Interviewer: The target is a thioredoxin domain-containing protein from Bradyrhizobium, with this sequence: MIRLVLILCALATWTPVRAADFVPSAPKEIDYVVRDRNGDGHAAAEFAARLTVLHFWASWCVPCRVELPALSALQSDLGREGVRVVAVSIDRLGWDAIDRTTSKLGVRDLELYHDRDREAAVALDVAALPTTILVDAQGREVARMRGQGEWTDPGLRRELLSFVSR

The starting design is an 81-residue minibinder: LREFIYRYMLFIIDFLMRRTTNEEFKRFLRYQRDYFDEEFGHIVQGSDDEDEEEVERKLLDLAEDMIDAIFDYYVYLLRQQ

Folding the sequences together gives this model.
């Protein structure tokens, strides 16, 4: 109710759209739990990589759906560089909606988890979709991007590789 | 309850489409209408053997996701600008 009223009050304004960028931050330890298809919890330490691209999405989120094939390609192209893509859906409908959406998009090799009851999104202050969090090898958030990313852009990929620890 | 959820969501989406002058938001609302129709159909058609209470719970979950989607996308557009 309140959310719909706020939308109605603000419909008269607009400004030019900007492309989303990663905003660096001081390294910050993060803790979260996400769920697999069996409902089993997986803690943050289980997703350790030289760089983890932690991506929050939902099947009802238009820019999120556009990005999924490119994120799957990112995983395939940069996996050997130590980049791990972990995609977390906040769909209340759960795996029915997740699987229907990824099947329609032809996405087969993306690592998928579910954030039941938005526990991980709340813990990580994910307020809007899509949101992408970069996690270093020590399990610390080092950057985040709110909004749609250009995951096939060589500049963005070079930026991701600059976060990879060696 | 099924008919109420269906009419309620269509009313909200149609109302917002008539009131907005933002073409990006209007396109989003059309997408959300199509998404809602499709997922509503999956829940209702896949329910031949399911408990009526479970079907209703799934439809309420769908409705809550739709409200969140509309609110989150509107906020997303404001932040992109």
């Amino acid at each position: 109710m309140i959310r719909l009223v706020l939308i109605l009050c603000a419909l008269a304004t607009w400004t030019p759209v900007r492309a989303a960028d990663f905003v660096p931050s001081a390294p910050k330890e993060i803790d979260y739990v996400v769920r697999d298809r069996n409902g089993d919890g997986h803690a943050a330490a289980e997703f350790a990589a030289r760089l983890t691209v932690l991506h929050f999405w939902a099947s009802w989120c238009v820019p999120c759906r556009v990005e999924l094939p490119a994120l799957s390609a990112l995983q395939s192209d940069l996996g050997r560089e130590g980049v791990r893509v972990v995609a977390v859906s906040i769909d209340r409908l759960g795996w029915d909606a997740i699987d229907r959406t990824t099947s329609k998009l032809g996405v087969r090799d993306l690592e998928l988890y579910h954030d039941r009851d938005r526990e991980a999104a709340v813990a990580l202050d994910v307020a809007a979709l899509p949101t992408t969090i970069l996690v270093d090898a020590q399990g610390r958030e080092v950057a985040r991007m709110r909004g749609q990313g250009e995951w096939t852009d060589p500049g963005l990929r070079r930026e991701l590789l600059s976060f990879v620890s060696r | 309850l099924r008919e109420f959820i269906y009419r309620y969501m269509l009313f909200i989406i149609d109302f917002l489409m008539r009131r907005t002058t933002n073409e990006e938001f209007k396109r989003f609302l059309r997408y959300q209408r199509d998404y809602f129709d499709e997922e509503f159909g999956h829940i209702v058609q896949g329910s031949d053997d399911e408990d009526e209470e479970e079907v209703e719970r799934k439809l309420l979950d769908l409705a809550e996701d739709m409200i969140d989607a509309i609110f989150d996308y509107y906020v997303y557009l404001l932040r992109q600008q």

How does it sit?

Designer: Every structure and outcome here is a computer prediction, with no binding measurements behind it. The binder's second and third helices settle around the target's W60, V62, R92 and L93, with acidic side chains reaching toward nearby arginines and a lysine. Hydrophobic residues from all three helices also meet the target's N-terminal stretch, including L4, I7, L8 and L11. Each trial is compared with the best design so far, which we call the reference.

Interviewer: Is I12M likely to make the binder stickier toward the target?

Designer: No, binding is likely unchanged. I12, in the binder's first helix, rests against the target's L4, while the more flexible methionine finds no lasting partner. That hydrophobic contact seems to contribute little, and the starting design remains the reference.

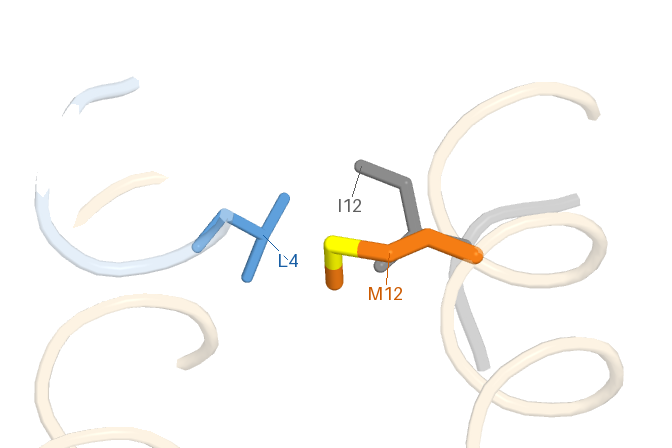
The I12M change beside the target's L4, with the old side chain in gray, the new one in orange and the target in blue. Here and below, any dashes link polar atoms that lie close in one sampled model; the discussion ignores those that don't recur across predictions.

Interviewer: Would you estimate that L62A improves, impairs or maintains binding?

Designer: It likely impairs it severely. The binder's L62, in the third helix, lies against the target's L93. With alanine there, the binder can no longer be placed reliably on the target. Leucine presumably fills a hydrophobic space that a methyl group cannot, so L62 stays.

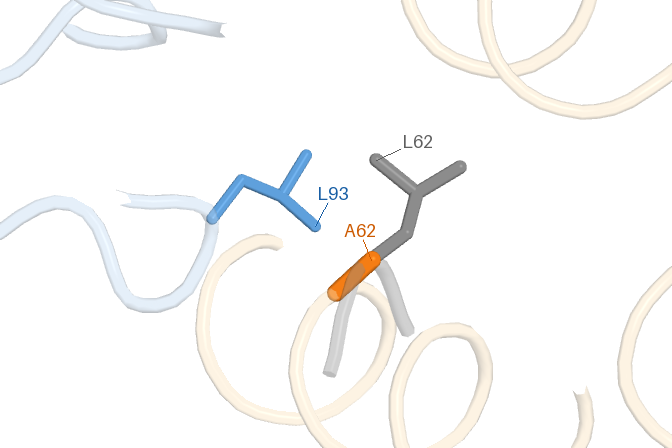
The L62A change with the target's L93.

Interviewer: If we introduced F28L+Y31F, should we expect the binder to improve?

Designer: Yes, an improvement is expected. Both positions are in the second helix. The binder's F28 leans on the target's V62, and leucine keeps that contact. Its Y31 touches the target's V62 and R65 and hydrogen-bonds to the arginine; phenylalanine gives up the bond but still touches both. Perhaps this patch values nonpolar fit more than the hydroxyl, though I can't credit either change alone. Both enter the reference.

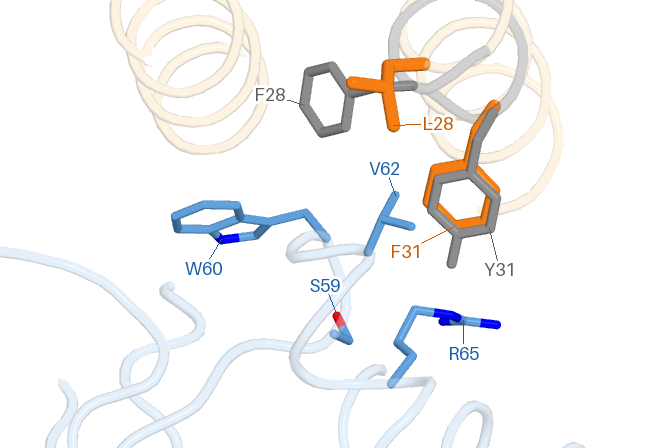
The F28L+Y31F changes with the target's S59, W60, V62 and R65.

Interviewer: Is Y35L+L62V predicted to leave binding intact?

Designer: No, predicted binding falls sharply. The binder's Y35, in the second helix, covers the target's S59 and W60, and in the starting design it also hydrogen-bonds to S59. Leucine has neither its ring nor its hydroxyl. Meanwhile, valine at binder position 62 has less reach toward the target's L93. No dependable arrangement emerges, and both changes are dropped. Since shortening L62 is already harmful alone, this doesn't establish that Y35 is essential.

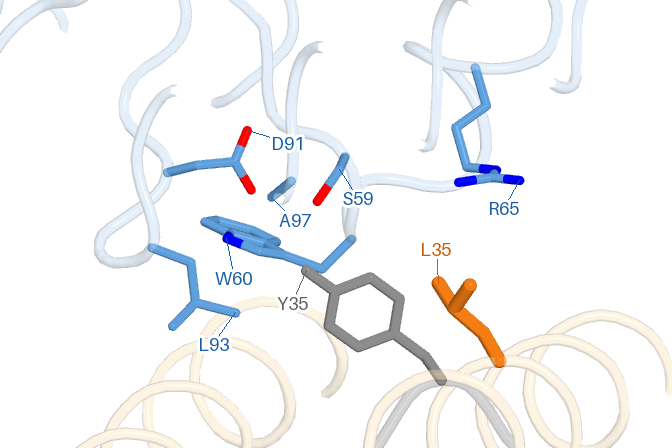
The Y35L change with the target's S59, W60, R65, D91, L93 and A97.

Interviewer: Would E24Q be likely to give a stickier binder?

Designer: No, likely about the same. E24, early in the binder's second helix, has no regular partner, and glutamine only grazes the target from W14 through V17. Removing a charge at this fringe appears to matter little, so the reference stands.

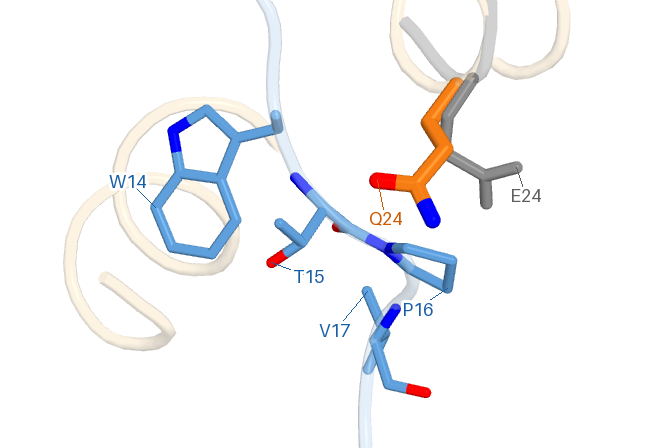
The E24Q change near the target's W14, T15, P16 and V17, with the old binder superimposed on the new pose.

Interviewer: What is your estimate for E39L+L62Y: better, worse or similar binding?

Designer: Likely much worse, with no convincing placement on the target. The binder's E39, in the second helix, touches the target's L93 and forms a salt bridge with R100, which leucine cannot do. At binder position 62, tyrosine puts a bulky ring with a polar tip where leucine meets the target's L93. Either could be responsible, and neither is kept. Still, both smaller and larger replacements for L62 appear in poor designs, which suggests a snug fit.

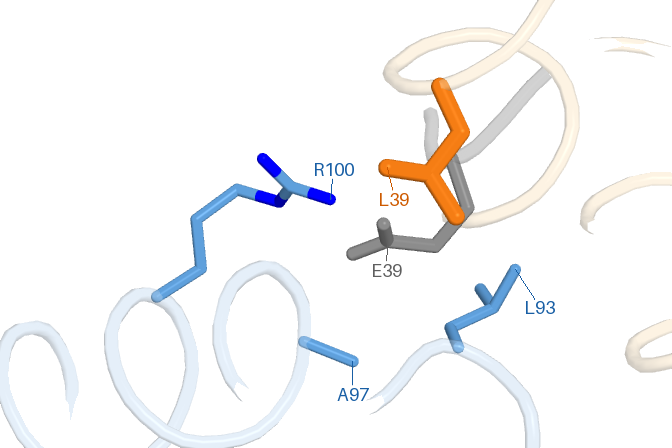
The E39L change with the target's L93, A97 and R100, the variant overlaid on the earlier design's pose.

Interviewer: With E64G+Y76M, should we expect an improvement?

Designer: Yes, the prediction improves. Both are in the third helix. The binder's E64 lies along the target's R92 and makes a salt bridge with it, whereas glycine hardly reaches it. Neither tyrosine nor methionine at binder position 76 holds a steady contact. The binder also shifts, so its D65 comes against the target's D91 and loses its own salt bridge to R92.

Interviewer: Why would that help?

Designer: The contacts don't really explain it. The shifted position may fit better overall, but I can't say which change produces it. Both go into the reference.

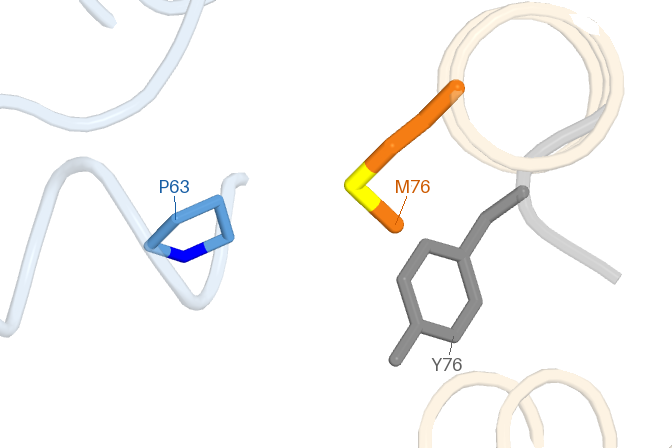
The Y76M change with the target's P63.

Interviewer: Does L77V leave predicted binding intact?

Designer: Yes, essentially untouched. At this third-helix position, neither leucine nor valine engages the target consistently. Nearby, the binder's Y73 picks up contact with the target's V62, and its M76 with P63, but these bring no clear benefit. The reference keeps L77.

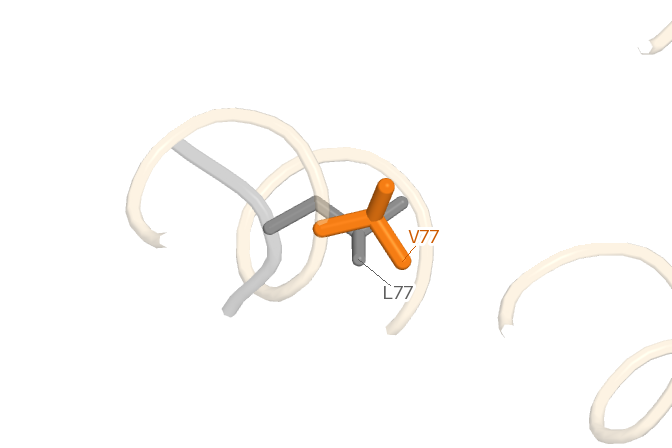
The L77V change, with no target residue close enough to show.

Interviewer: Is Y73I+M76W likely to make the binder hold on more tightly?

Designer: No, its hold is likely unchanged. In the reference, the binder's Y73 hydrogen-bonds to the backbone of the target's W60 and V62. Isoleucine cannot make those bonds and has no steady contact at all. Tryptophan at binder position 76, like methionine, finds no regular partner. The tyrosine's bonds therefore look dispensable, at least in this pairing. Neither change is adopted.

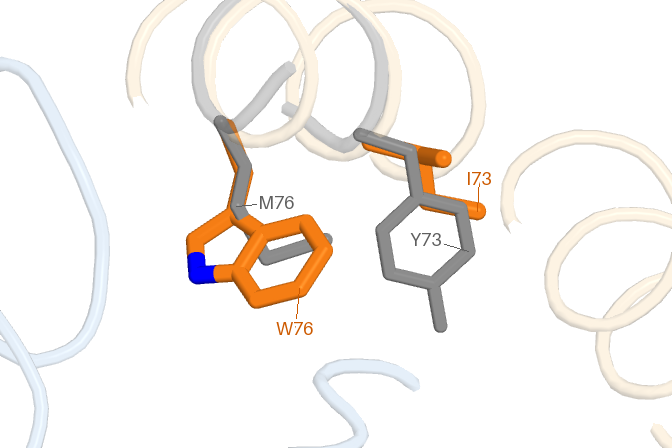
The Y73I+M76W changes, with the old binder superimposed on the new pose and no target residue near enough to draw.

Interviewer: Do you estimate that D68V+R79Y improves, impairs or maintains binding?

Designer: It likely impairs it badly. The binder's D68, in the third helix, sits against the target's W60 and forms salt bridges with R92 and R118. Valine keeps only the tryptophan contact. Further along, the binder's R79 brushes the target's A128 and R146, and tyrosine makes no lasting contact there.

The binder shifts as well. Its D65 leaves the target's D91, and its D72 loses both the contact with W60 and a hydrogen bond to the L129 backbone. I suspect the missing charge beside the target's arginines, although the paired change prevents a firm conclusion. The reference stays as it is.

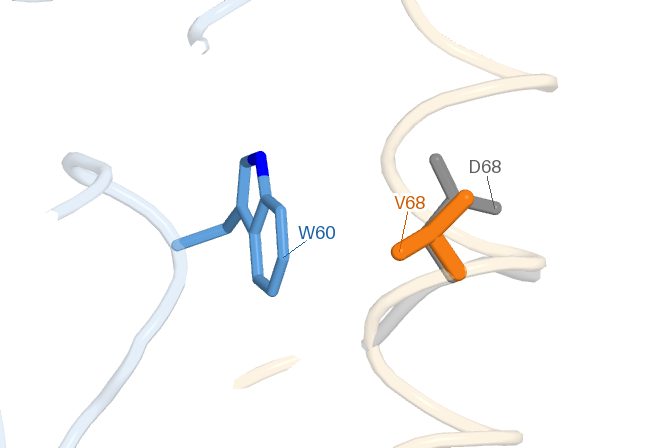
The D68V change with the target's W60, the old binder overlaid on the new pose.

Interviewer: If we made D72N, should we expect a better binder?

Designer: Yes, better binding is expected. The binder's D72, in the third helix, touches the target's W60 and hydrogen-bonds to the backbone of L129. Asparagine preserves both and also nestles against the target's A128 and L129. A neutral amide of similar size is plausibly easier to bury among these nonpolar residues than a carboxylate. This change acts alone, so it earns the credit and joins the reference.

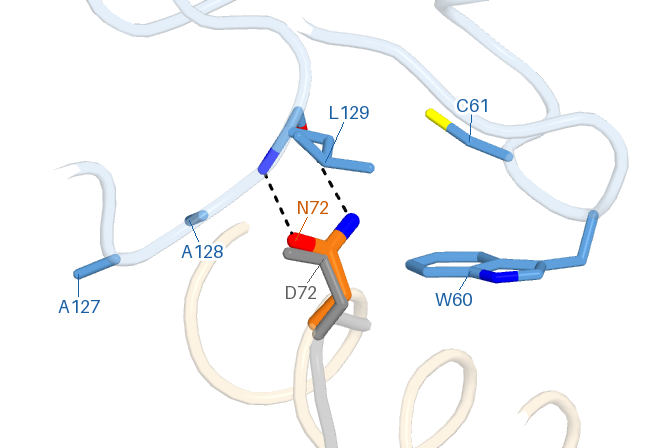
The D72N change with the target's W60, C61, A127, A128 and L129.

Interviewer: Is binding expected to survive D65M?

Designer: No, it is predicted to suffer greatly. The binder's D65, in the third helix, tucks against the target's W60, D91 and R92 and hydrogen-bonds to the backbone of R92 and L93. With methionine, no trustworthy binding position is found. Having a negative charge beside the target's D91 looks awkward, but the short carboxylate probably anchors this loop in a way that a long nonpolar side chain cannot. D65 stays.

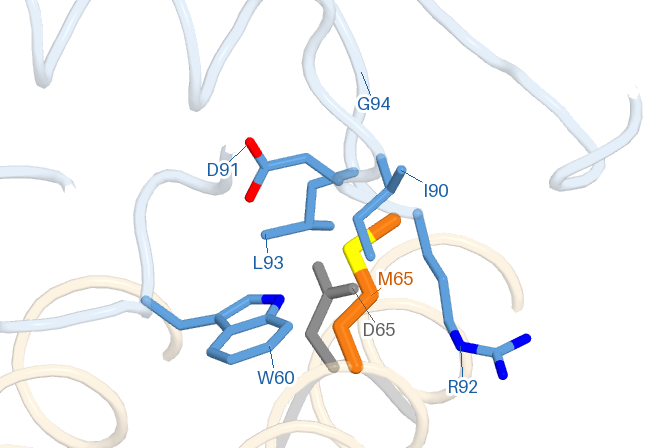
The D65M change with the target's W60, I90, D91, R92, L93 and G94, the variant placed on the earlier design's pose.

Interviewer: Is D37L+D49N likely to make the binder stickier?

Designer: No, likely no different. D37 is in the binder's second helix and D49 in a loop, and neither position has a steady partner before or after. The binder's E39 regains contact with the target's L93, to no evident advantage. These charges seem unimportant to the interface, and the reference is retained.

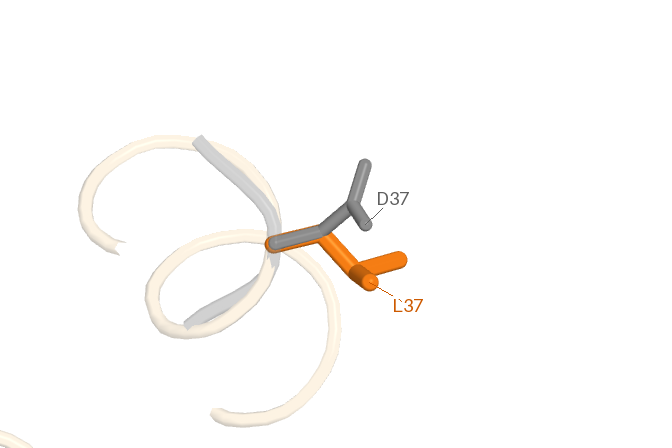
The D37L change, with no target residue within drawing distance.

Interviewer: How would you estimate the effect of E23P on binding?

Designer: It likely maintains it. Neither glutamate nor proline here makes regular contact with the target. Proline often disrupts helices, but this position is near the start of the binder's second helix, where it is usually easier to accommodate. With no gain, the change is left out.

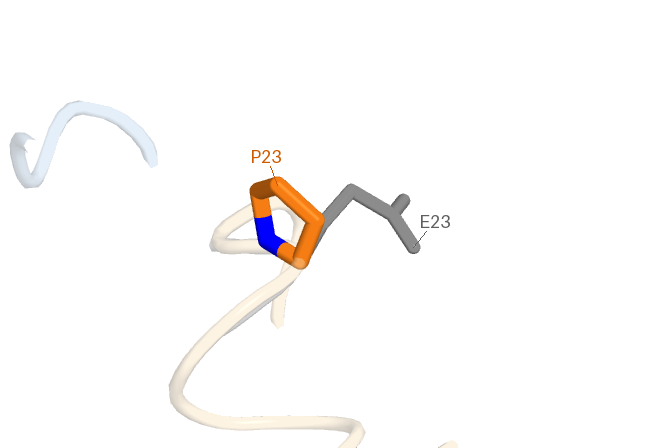
The E23P change, with the old binder superimposed on the new pose and no target residue close enough to show.

Interviewer: Should we expect the binder to improve with D65P+Q80M?

Designer: No, expect a steep decline, with no reliable placement. Proline removes the carboxylate through which the binder's D65 bonds to the target's R92 and L93 backbone, and it may also distort the third helix. Near that helix's end, methionine replaces Q80, which rests on the target's V17. Given the D65M result, losing the aspartate could be enough, so the effect of Q80M is unknown. Neither is kept.

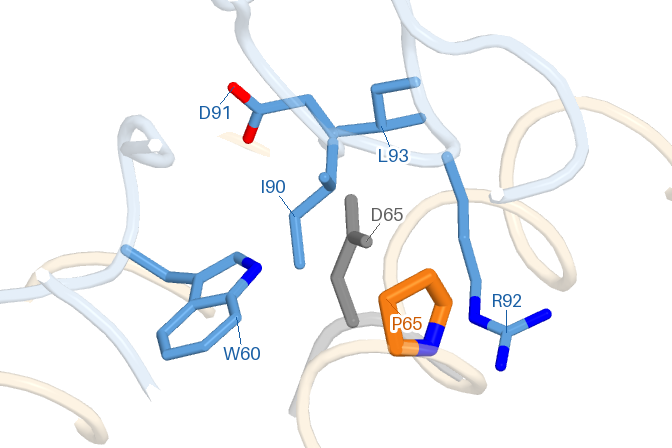
The D65P change with the target's W60, I90, D91, R92 and L93, the variant placed on the earlier design's pose.

Interviewer: Which design is best overall?

Designer: The one carrying F28L+Y31F+E64G+Y76M+D72N. It is predicted to bind far better than the starting design, and its interface is modelled with confidence. The early contacts with the target's L4, I7, L8 and L11 are gone, leaving the second and third helices to do most of the work.

Its sequence is: LREFIYRYMLFIIDFLMRRTTNEEFKRLLRFQRDYFDEEFGHIVQGSDDEDEEEVERKLLDLAGDMIDAIFNYYVMLLRQQ

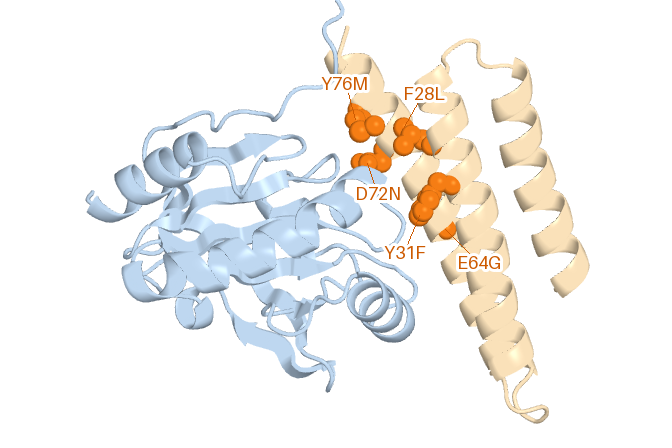
The whole final complex, with the target in pale blue, the binder in pale orange and side chains that differ from the start as orange spheres.

Interviewer: What does this target want from a binder?

Designer: The predictions most clearly favor three features of the third helix: leucine at 62 against the target's L93, aspartate at 65 bonding to the target's R92 and L93 backbone, and neutral asparagine at 72 beside the target's W60, A128 and L129.

With less certainty, since the evidence comes from paired changes, they favor acids at binder positions 68, facing the target's R92 and R118, and 39, facing R100. The same caution applies to the binder's Y35 over the target's W60, and its L28 and F31 on the target's V62. Glycine at 64 with methionine at 76 is also favored, for reasons that remain unclear.

The predictions argue against resizing the binder's L62 or trading its central acids for hydrophobic residues, even where like charges sit close together. They also suggest little gain from changing peripheral binder positions such as 12, 23, 24, 37, 49 and 77.